# A nanobody against a thioredoxin-like protein from Halanaerobium

A surface that sets nonpolar side chains beside a row of carboxylates poses a double problem. Nonpolar groups call for a close fit, while charged groups give up their water only at a cost. The thioredoxin-like protein from Halanaerobium presents such a site, with leucine, isoleucine and methionine next to the acidic face of a helix. Here a nanobody against that site is altered step by step, with each variant made from the current lead and compared with it. All structures and binding effects described are predicted by computation, and none has been measured.

Target sequence: MSQNILKICIGTPCHLMGAADLMESVEELDKSLRDKIELKTSHCIDNCCDKAPVAEFNGKIYQDLNPEKLYKIISDNIR

Starting nanobody, numbered sequentially along the chain: QVQLVESGGGMVQPGGSLRLSCAASGFTYDSYTSSWVRRAPGKGPEWVSTIFGRDGIIDYADSVKGRFTISRDNAKNTLYLQMNSLKPEDTALYYCAKLYRDYGRSGFYWGQGTQVTVSS

Predicted structure:
Amino acid sequence: MSQNILKICIGTPCHLMGAADLMESVEELDKSLRDKIELKTSHCIDNCCDKAPVAEFNGKIYQDLNPEKLYKIISDNIR
Amino acid sequence: QVQLVESGGGMVQPGGSLRLSCAASGFTYDSYTSSWVRRAPGKGPEWVSTIFGRDGIIDYADSVKGRFTISRDNAKNTLYLQMNSLKPEDTALYYCAKLYRDYGRSGFYWGQGTQVTVSS
Repeated sequence: MSQNILKICIGTPCHLMGAADLMESVEELDKSLRDKIELKTSHCIDNCCDKAPVAEFNGKIYQDLNPEKLYKIISDNIR
Repeated sequence: QVQLVESGGGMVQPGGSLRLSCAASGFTYDSYTSSWVRRAPGKGPEWVSTIFGRDGIIDYADSVKGRFTISRDNAKNTLYLQMNSLKPEDTALYYCAKLYRDYGRSGFYWGQGTQVTVSS
């Protein structure tokens, strides 16, 4: 049930605003999705400024994210 | 009328401790994310630590992990940074920042900073 792992990359000022926005958007998910997700932070995935915000969901890396893109990734890939 | 006011800075010897506070007022949004960022003389901003969201997931820059502790008191709208084992390289102006999120918009409000000087 809690085997969906979402890691959001933080660790530099250029990531901070985007990462914080993603973290808070995950907290706003419906309980049916939120309860299936273990949310973690991760330090620096390379090329952060050009590809940020970056996250890893269930082992796959996604770049240039916003809350809408992240929601679709979660909805399409949740186990 | 949104205001962030840092305090608790000062001059200490290496190995000393300081506790910074950041009092927030005037916020009407449900964002809980708050950060400490520092700027050393002649350098750009360096992220120190963040508490993310209502759940309060915490992370630190590697340079301060184990020495600094971020905390908050949501009832008082106050963010804290406990700084132990201070080093000369921790000398900087320390800013608090608080995320605002309005529908479709986000950004940080910043305080004026409080000076921390670590010197013999």

## Step 1: Phe52Ile

The Phe52Ile variant is predicted to bind worse and is set aside. In CDR2, the phenylalanine ring lies against target Ile10, Leu16, Ala20, Met23 and Thr41. Isoleucine is also nonpolar, but probably cannot span this patch. The variant has no reliable modelled placement, so its own contacts are unknown.

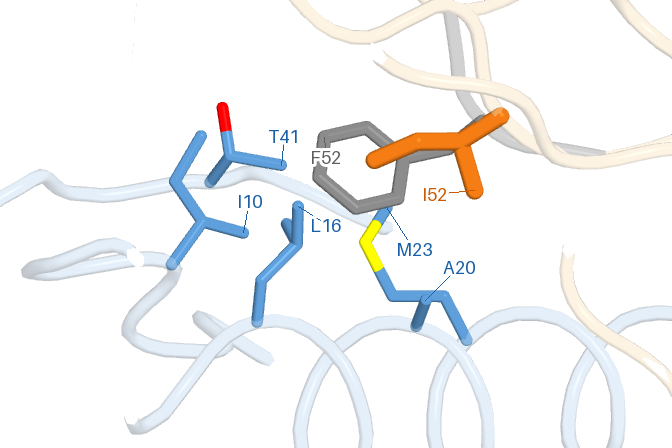
Phe52Ile, with the old side chain in gray, the new one in orange, and target Ile10, Leu16, Ala20, Met23 and Thr41 in blue. In every panel, a dashed line is a polar contact in that particular model; the text goes by what most predictions agree on, which may be fewer bonds.

## Step 2: Ser35Phe

Predicted affinity falls with Ser35Phe, so serine stays. This small CDR1 residue only grazes target Leu16. A phenyl ring might seem a way to extend that contact, but the complex becomes uncertain, suggesting too little room.

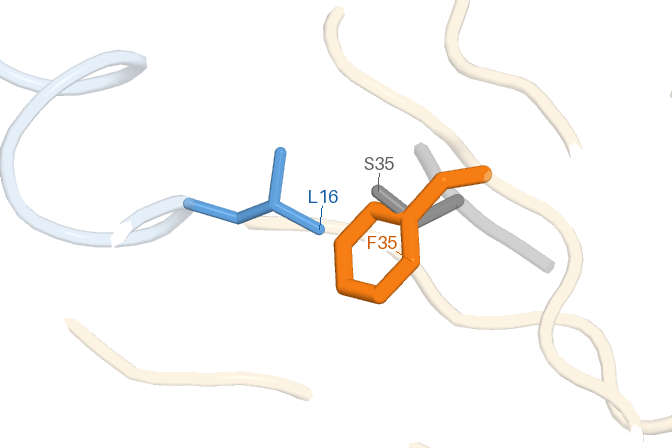
Ser35Phe beside target Leu16.

## Step 3: Ile57Trp

Ile57Trp is expected to reduce affinity and is not kept. The CDR2 isoleucine rests on target Met23 and Leu39, whereas the variant finds no dependable binding arrangement. A broad, rigid indole may fit poorly where a compact aliphatic group sits comfortably.

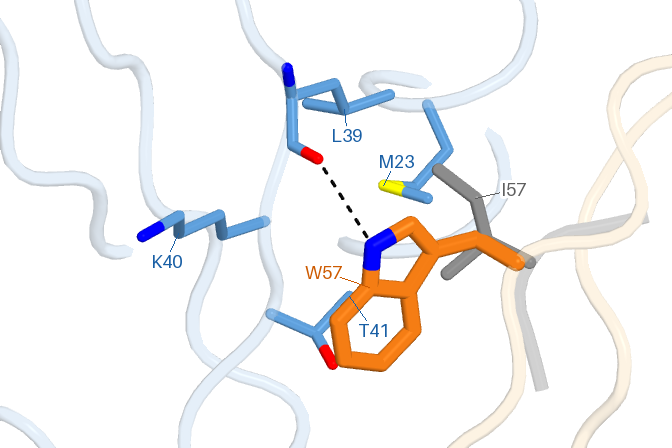
Ile57Trp with target Met23, Leu39, Lys40 and Thr41.

## Step 4: Ser106Arg

Ser106Arg leaves predicted affinity about the same, and the current lead stands. The CDR3 serine scarcely reaches target Met17 and Asp21, while arginine lies against Asp21 and forms a salt bridge with it. However, target Glu24 loses its backbone hydrogen bond from binder Thr33 and its packing with binder Leu99, which may cancel the gain.

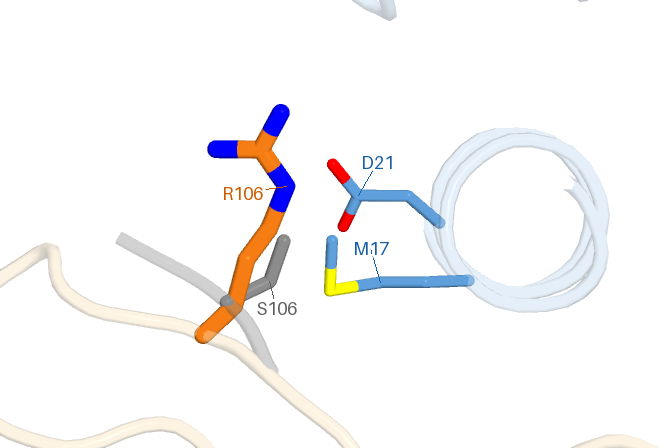
Ser106Arg near target Met17 and Asp21.

## Step 5: Asp59Tyr

With Asp59Tyr, the nanobody is predicted to bind far worse, and aspartate is retained. This CDR2 residue hydrogen-bonds to target Thr41 and His43 and packs against Ile10 and His43. The variant cannot be placed with confidence. A bulky phenol probably cannot reproduce the short carboxylate's hydrogen-bond geometry.

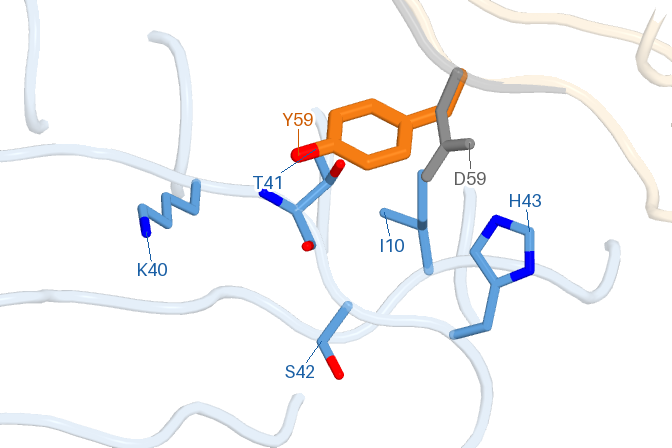
Asp59Tyr laid onto the earlier design's pose, with target Ile10, Thr41 and His43 among the residues drawn.

## Step 6: Ser31Arg/Asp59Lys/Arg101Lys

Predicted affinity falls sharply with Ser31Arg/Asp59Lys/Arg101Lys, and the set is dropped. In the current lead, Ser31 of CDR1 hydrogen-bonds to target Glu24, Asp59 engages target Thr41 and His43, and Arg101 of CDR3 pairs with target Asp21, Glu24 and Glu28. No trustworthy complex emerges for the variant. Step 5 makes the loss of Asp59 a plausible cause, but the replacements are not separated here.

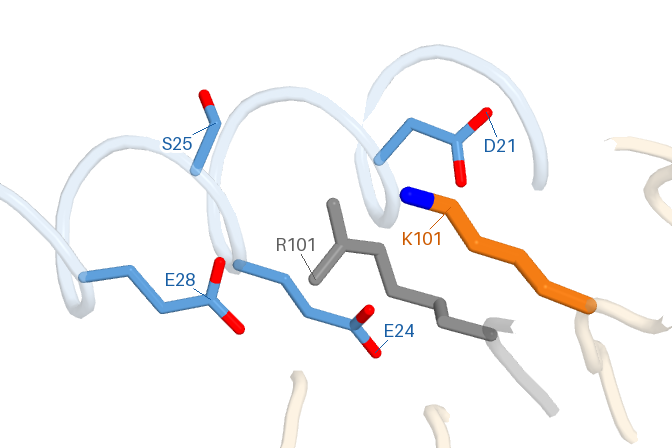
Arg101Lys with target Asp21, Glu24, Ser25 and Glu28.

## Step 7: Asp55Lys

Asp55Lys is predicted to bind about as well as the current lead and is not adopted. The CDR2 aspartate forms a salt bridge with target Arg34 but sits near the like charge of target Glu27. Lysine reverses the arrangement, pairing with Glu27 while approaching Arg34, so attraction and repulsion seem merely to trade places. Backbone hydrogen bonds from binder positions 54 and 55 to Glu27 also disappear.

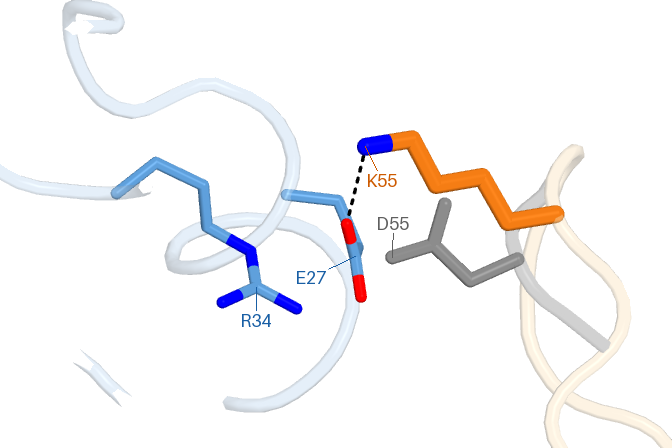
Asp55Lys with target Glu27 and Arg34.

## Step 8: Thr33Lys

Thr33Lys is expected to reduce affinity greatly and is discarded. The CDR1 threonine fits against target Ala20 and hydrogen-bonds to Glu24 through both backbone and side chain. Although lysine complements the helix in charge, the variant has no well-defined placement. Its long chain probably disrupts a close fit that charge alone cannot replace.

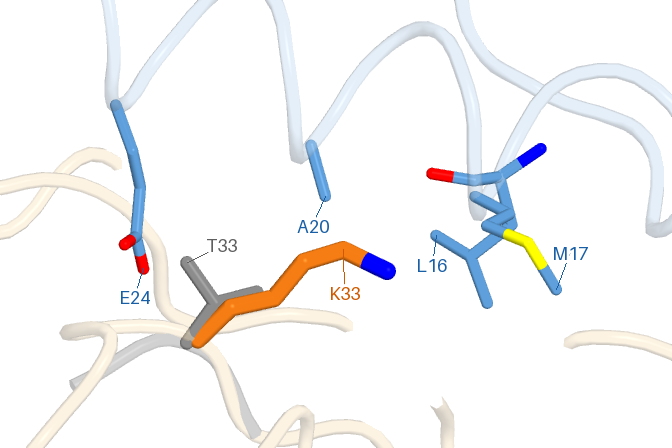
Thr33Lys laid onto the earlier design's pose, with target Leu16, Met17, Ala20 and Glu24.

## Step 9: Asp55Ala

Predicted affinity holds steady with Asp55Ala, leaving the current lead in place. Alanine keeps the backbone hydrogen bond to target Glu27 but sheds both the repulsion from that residue and the salt bridge to Arg34. Binder Arg101 also loses its bridge to target Glu24. As in step 7, the charge effects at position 55 appear roughly balanced.

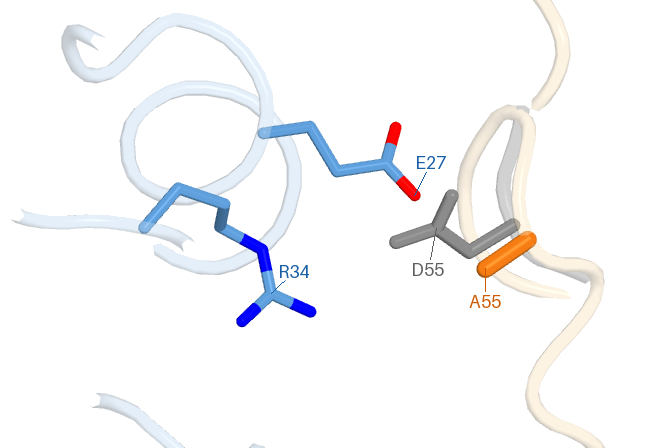
Asp55Ala near target Glu27 and Arg34.

## Step 10: Ser31Tyr/Phe52Met/Phe108Ile

The Ser31Tyr/Phe52Met/Phe108Ile variant is predicted to bind worse and goes no further. It replaces the serine that bonds to target Glu24, the ring at the center of the nonpolar patch, and the CDR3 ring covering target Leu16 and Met17. Lost aromatic packing would agree with step 1, but the modelled complex is unreliable and no single replacement can be blamed.

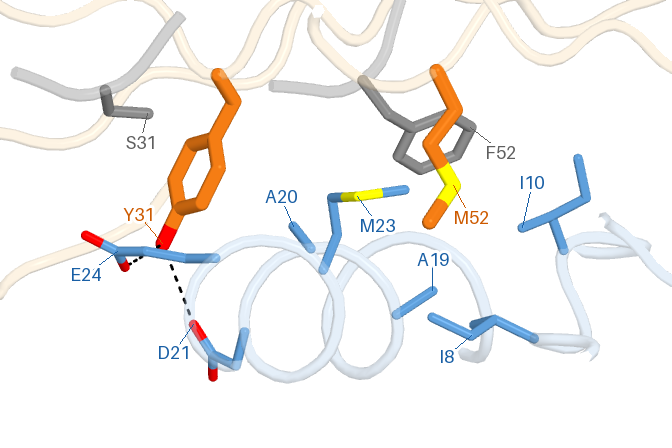
Phe52Met and Ser31Tyr with target residues including Ile10, Ala20, Met23 and Glu24.

## Step 11: Tyr103His

Tyr103His makes no appreciable difference to predicted affinity, and tyrosine stays. Neither side chain at this CDR3 position contacts the target consistently, which probably explains the tolerance. Binder Trp47 loses its contact with target Leu16 at no evident cost.

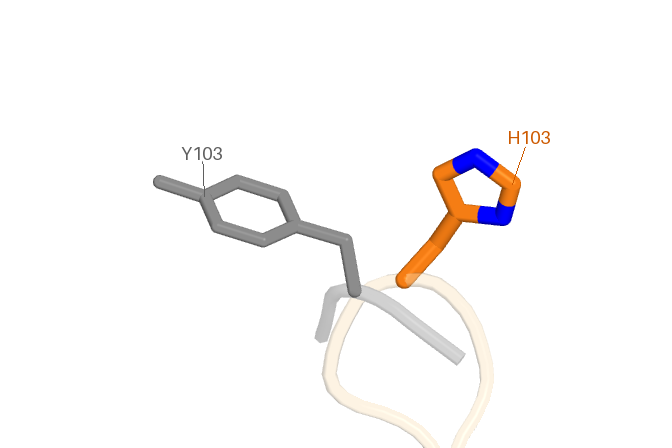
Tyr103His, with no target residue close enough to be drawn.

## Step 12: Leu99Phe

Leu99Phe is expected to enhance affinity, and the variant becomes the current lead. The CDR3 leucine touches target Ala20 and Glu24, and phenylalanine extends that contact to Asp21. Binder Phe52 now reaches target Ala19, while binder Arg101 gives up Glu24 and gains a hydrogen bond to the Asp21 backbone. The ring probably covers the helix more fully, since even acidic residues offer methylene groups for packing.

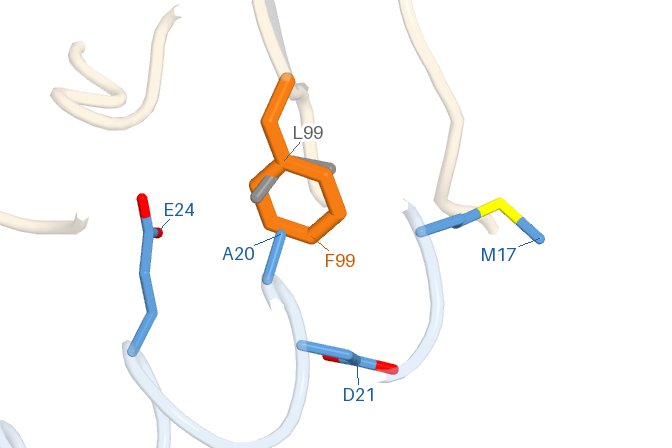
Leu99Phe with target Met17, Ala20, Asp21 and Glu24.

## Step 13: Arg101Lys

With Arg101Lys, predicted affinity is essentially unchanged, so arginine remains. Lysine preserves the salt bridge to target Asp21 but loses the bridge to Glu28 and the hydrogen bond to the Asp21 backbone. The guanidinium group's extra interactions apparently add little.

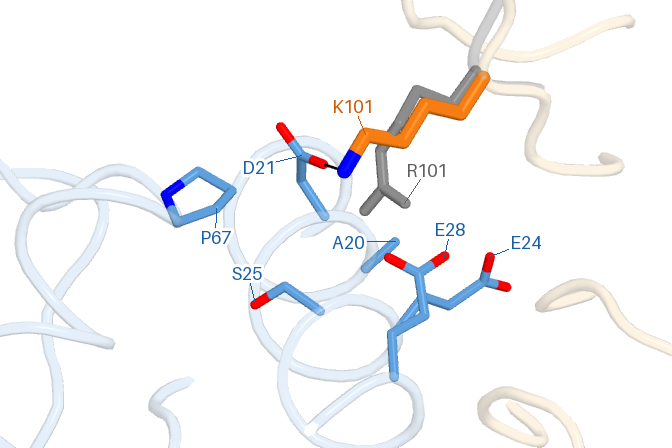
Arg101Lys with target residues including Asp21, Glu24 and Glu28.

## Step 14: Thr50Trp

Predicted affinity falls with Thr50Trp, which is not carried forward. The CDR2 threonine touches target Leu16, and tryptophan reaches Ile10 as well. Meanwhile binder Phe52 loses contact with target Ala19, and binder Asp62 loses its hydrogen bond to target His43. The indole may gain its contact by displacing other parts of the interface.

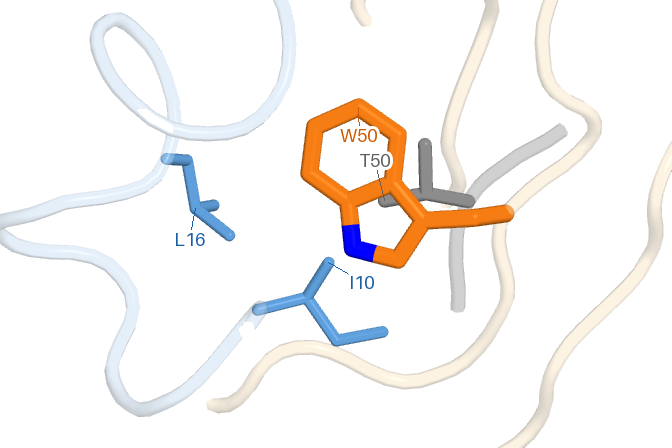
Thr50Trp beside target Ile10 and Leu16.

## Step 15: Arg54Lys

Arg54Lys is predicted to be neutral for binding, and the current lead is unchanged. Either residue at this CDR2 position hydrogen-bonds to target Glu27 through its backbone, so a swap that conserves charge plausibly matters little. Binder Trp47 trades contact with target Pro13 for His43.

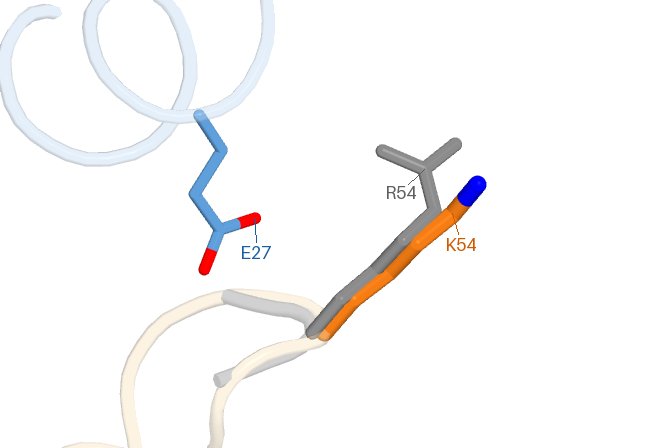
Arg54Lys beside target Glu27.

## Step 16: Ser106Lys

Predicted affinity rises with Ser106Lys, which joins Phe99 in the current lead. Where serine only brushes the target, lysine lies along Asp21 and forms a salt bridge with it. Arginine makes the same contacts in step 4, but lysine causes no losses elsewhere. Its slimmer end group may fit more easily, although the presence of Phe99 could also account for the difference.

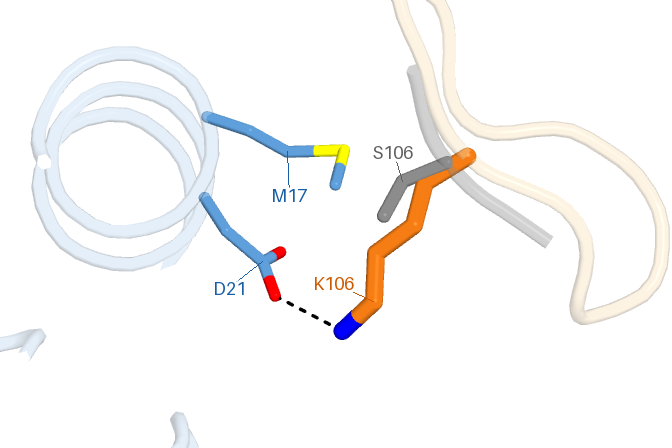
Ser106Lys near target Met17 and Asp21.

## Step 17: Asp55Gly/Lys106Val/Phe108Pro

Asp55Gly/Lys106Val/Phe108Pro is predicted to bind far worse and is rejected. It removes the side chains that pair with target Arg34 and Asp21, along with the ring over Leu16 and Met17, and no convincing complex remains. Because binder position 55 tolerates alanine and lysine, the CDR3 changes are the likelier cause, though both glycine and proline can alter loop shape.

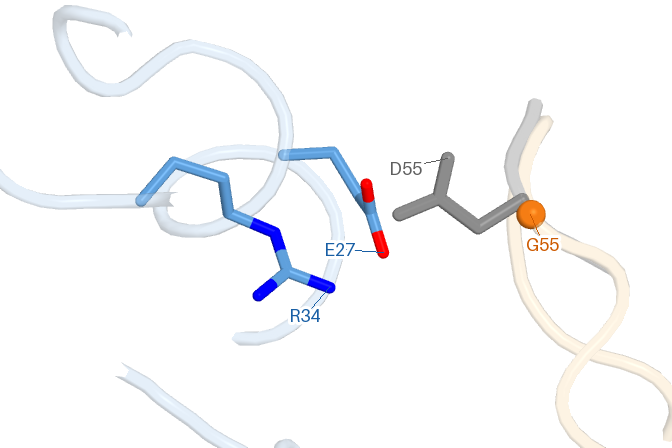
Asp55Gly with target Glu27 and Arg34.

## Step 18: Tyr32Lys/Arg54Lys/Asp55Glu

Tyr32Lys/Arg54Lys/Asp55Glu is expected to enhance affinity and becomes the current lead. In CDR1, Tyr32 by now makes only glancing contact with target Glu24, whereas Lys32 forms a salt bridge with it. Binder Lys54 adds packing against target Glu27, binder Glu55 keeps the aspartate's interactions, and binder Trp47 loses contact with target Leu16. The new ion pair is an attractive explanation, especially as Arg54Lys alone is neutral in step 15, but no variant isolates it.

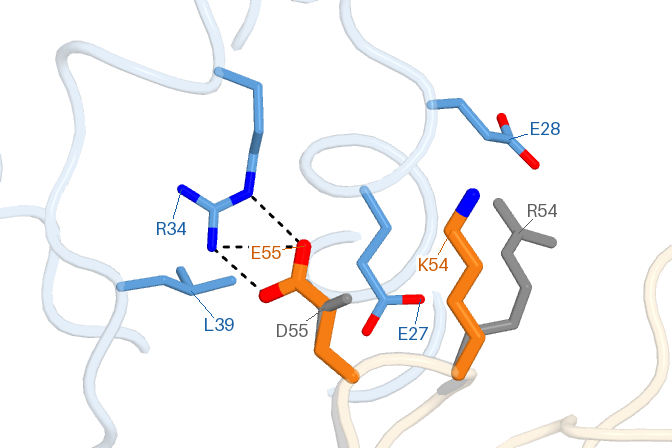
Asp55Glu and Arg54Lys with target Glu27, Glu28, Arg34 and Leu39.

## The resulting nanobody

The best design overall carries Tyr32Lys/Arg54Lys/Asp55Glu/Leu99Phe/Ser106Lys. It is predicted to bind far better than the starting nanobody, and its interface is modelled with moderate confidence.

Final sequence: QVQLVESGGGMVQPGGSLRLSCAASGFTYDSKTSSWVRRAPGKGPEWVSTIFGKEGIIDYADSVKGRFTISRDNAKNTLYLQMNSLKPEDTALYYCAKFYRDYGRKGFYWGQGTQVTVSS

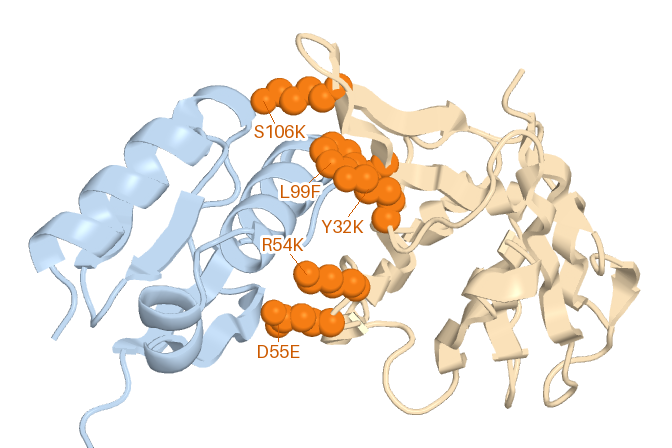
The whole final complex, with the target in pale blue, the binder in pale orange and side chains that differ from the start as orange spheres.

## What this target wants from a binder

The predictions favor aromatic packing at selected positions: binder Phe52 over target Ile10, Ala20 and Met23, and binder Phe99 against target Ala20, Asp21 and Glu24. Phe108 probably serves similarly over target Leu16 and Met17, although it is never replaced alone. Short polar side chains are favored at binder Thr33 and Asp59, which hydrogen-bond to target Glu24 and to Thr41 and His43, respectively.

Along the acidic helix, the predictions favor lysine at binder position 106, paired with target Asp21, and possibly at 32, paired with Glu24. Either lysine or arginine serves at binder positions 54 and 101, while position 55, lying between opposite charges, shows no clear charge preference.

The changes to avoid are large aromatic groups at binder positions 35, 50, 57 and 59, loss of the ring at 52, and lysine at 33. At this site, added bulk or positive charge appears to raise predicted affinity only where the surrounding fit can accommodate it.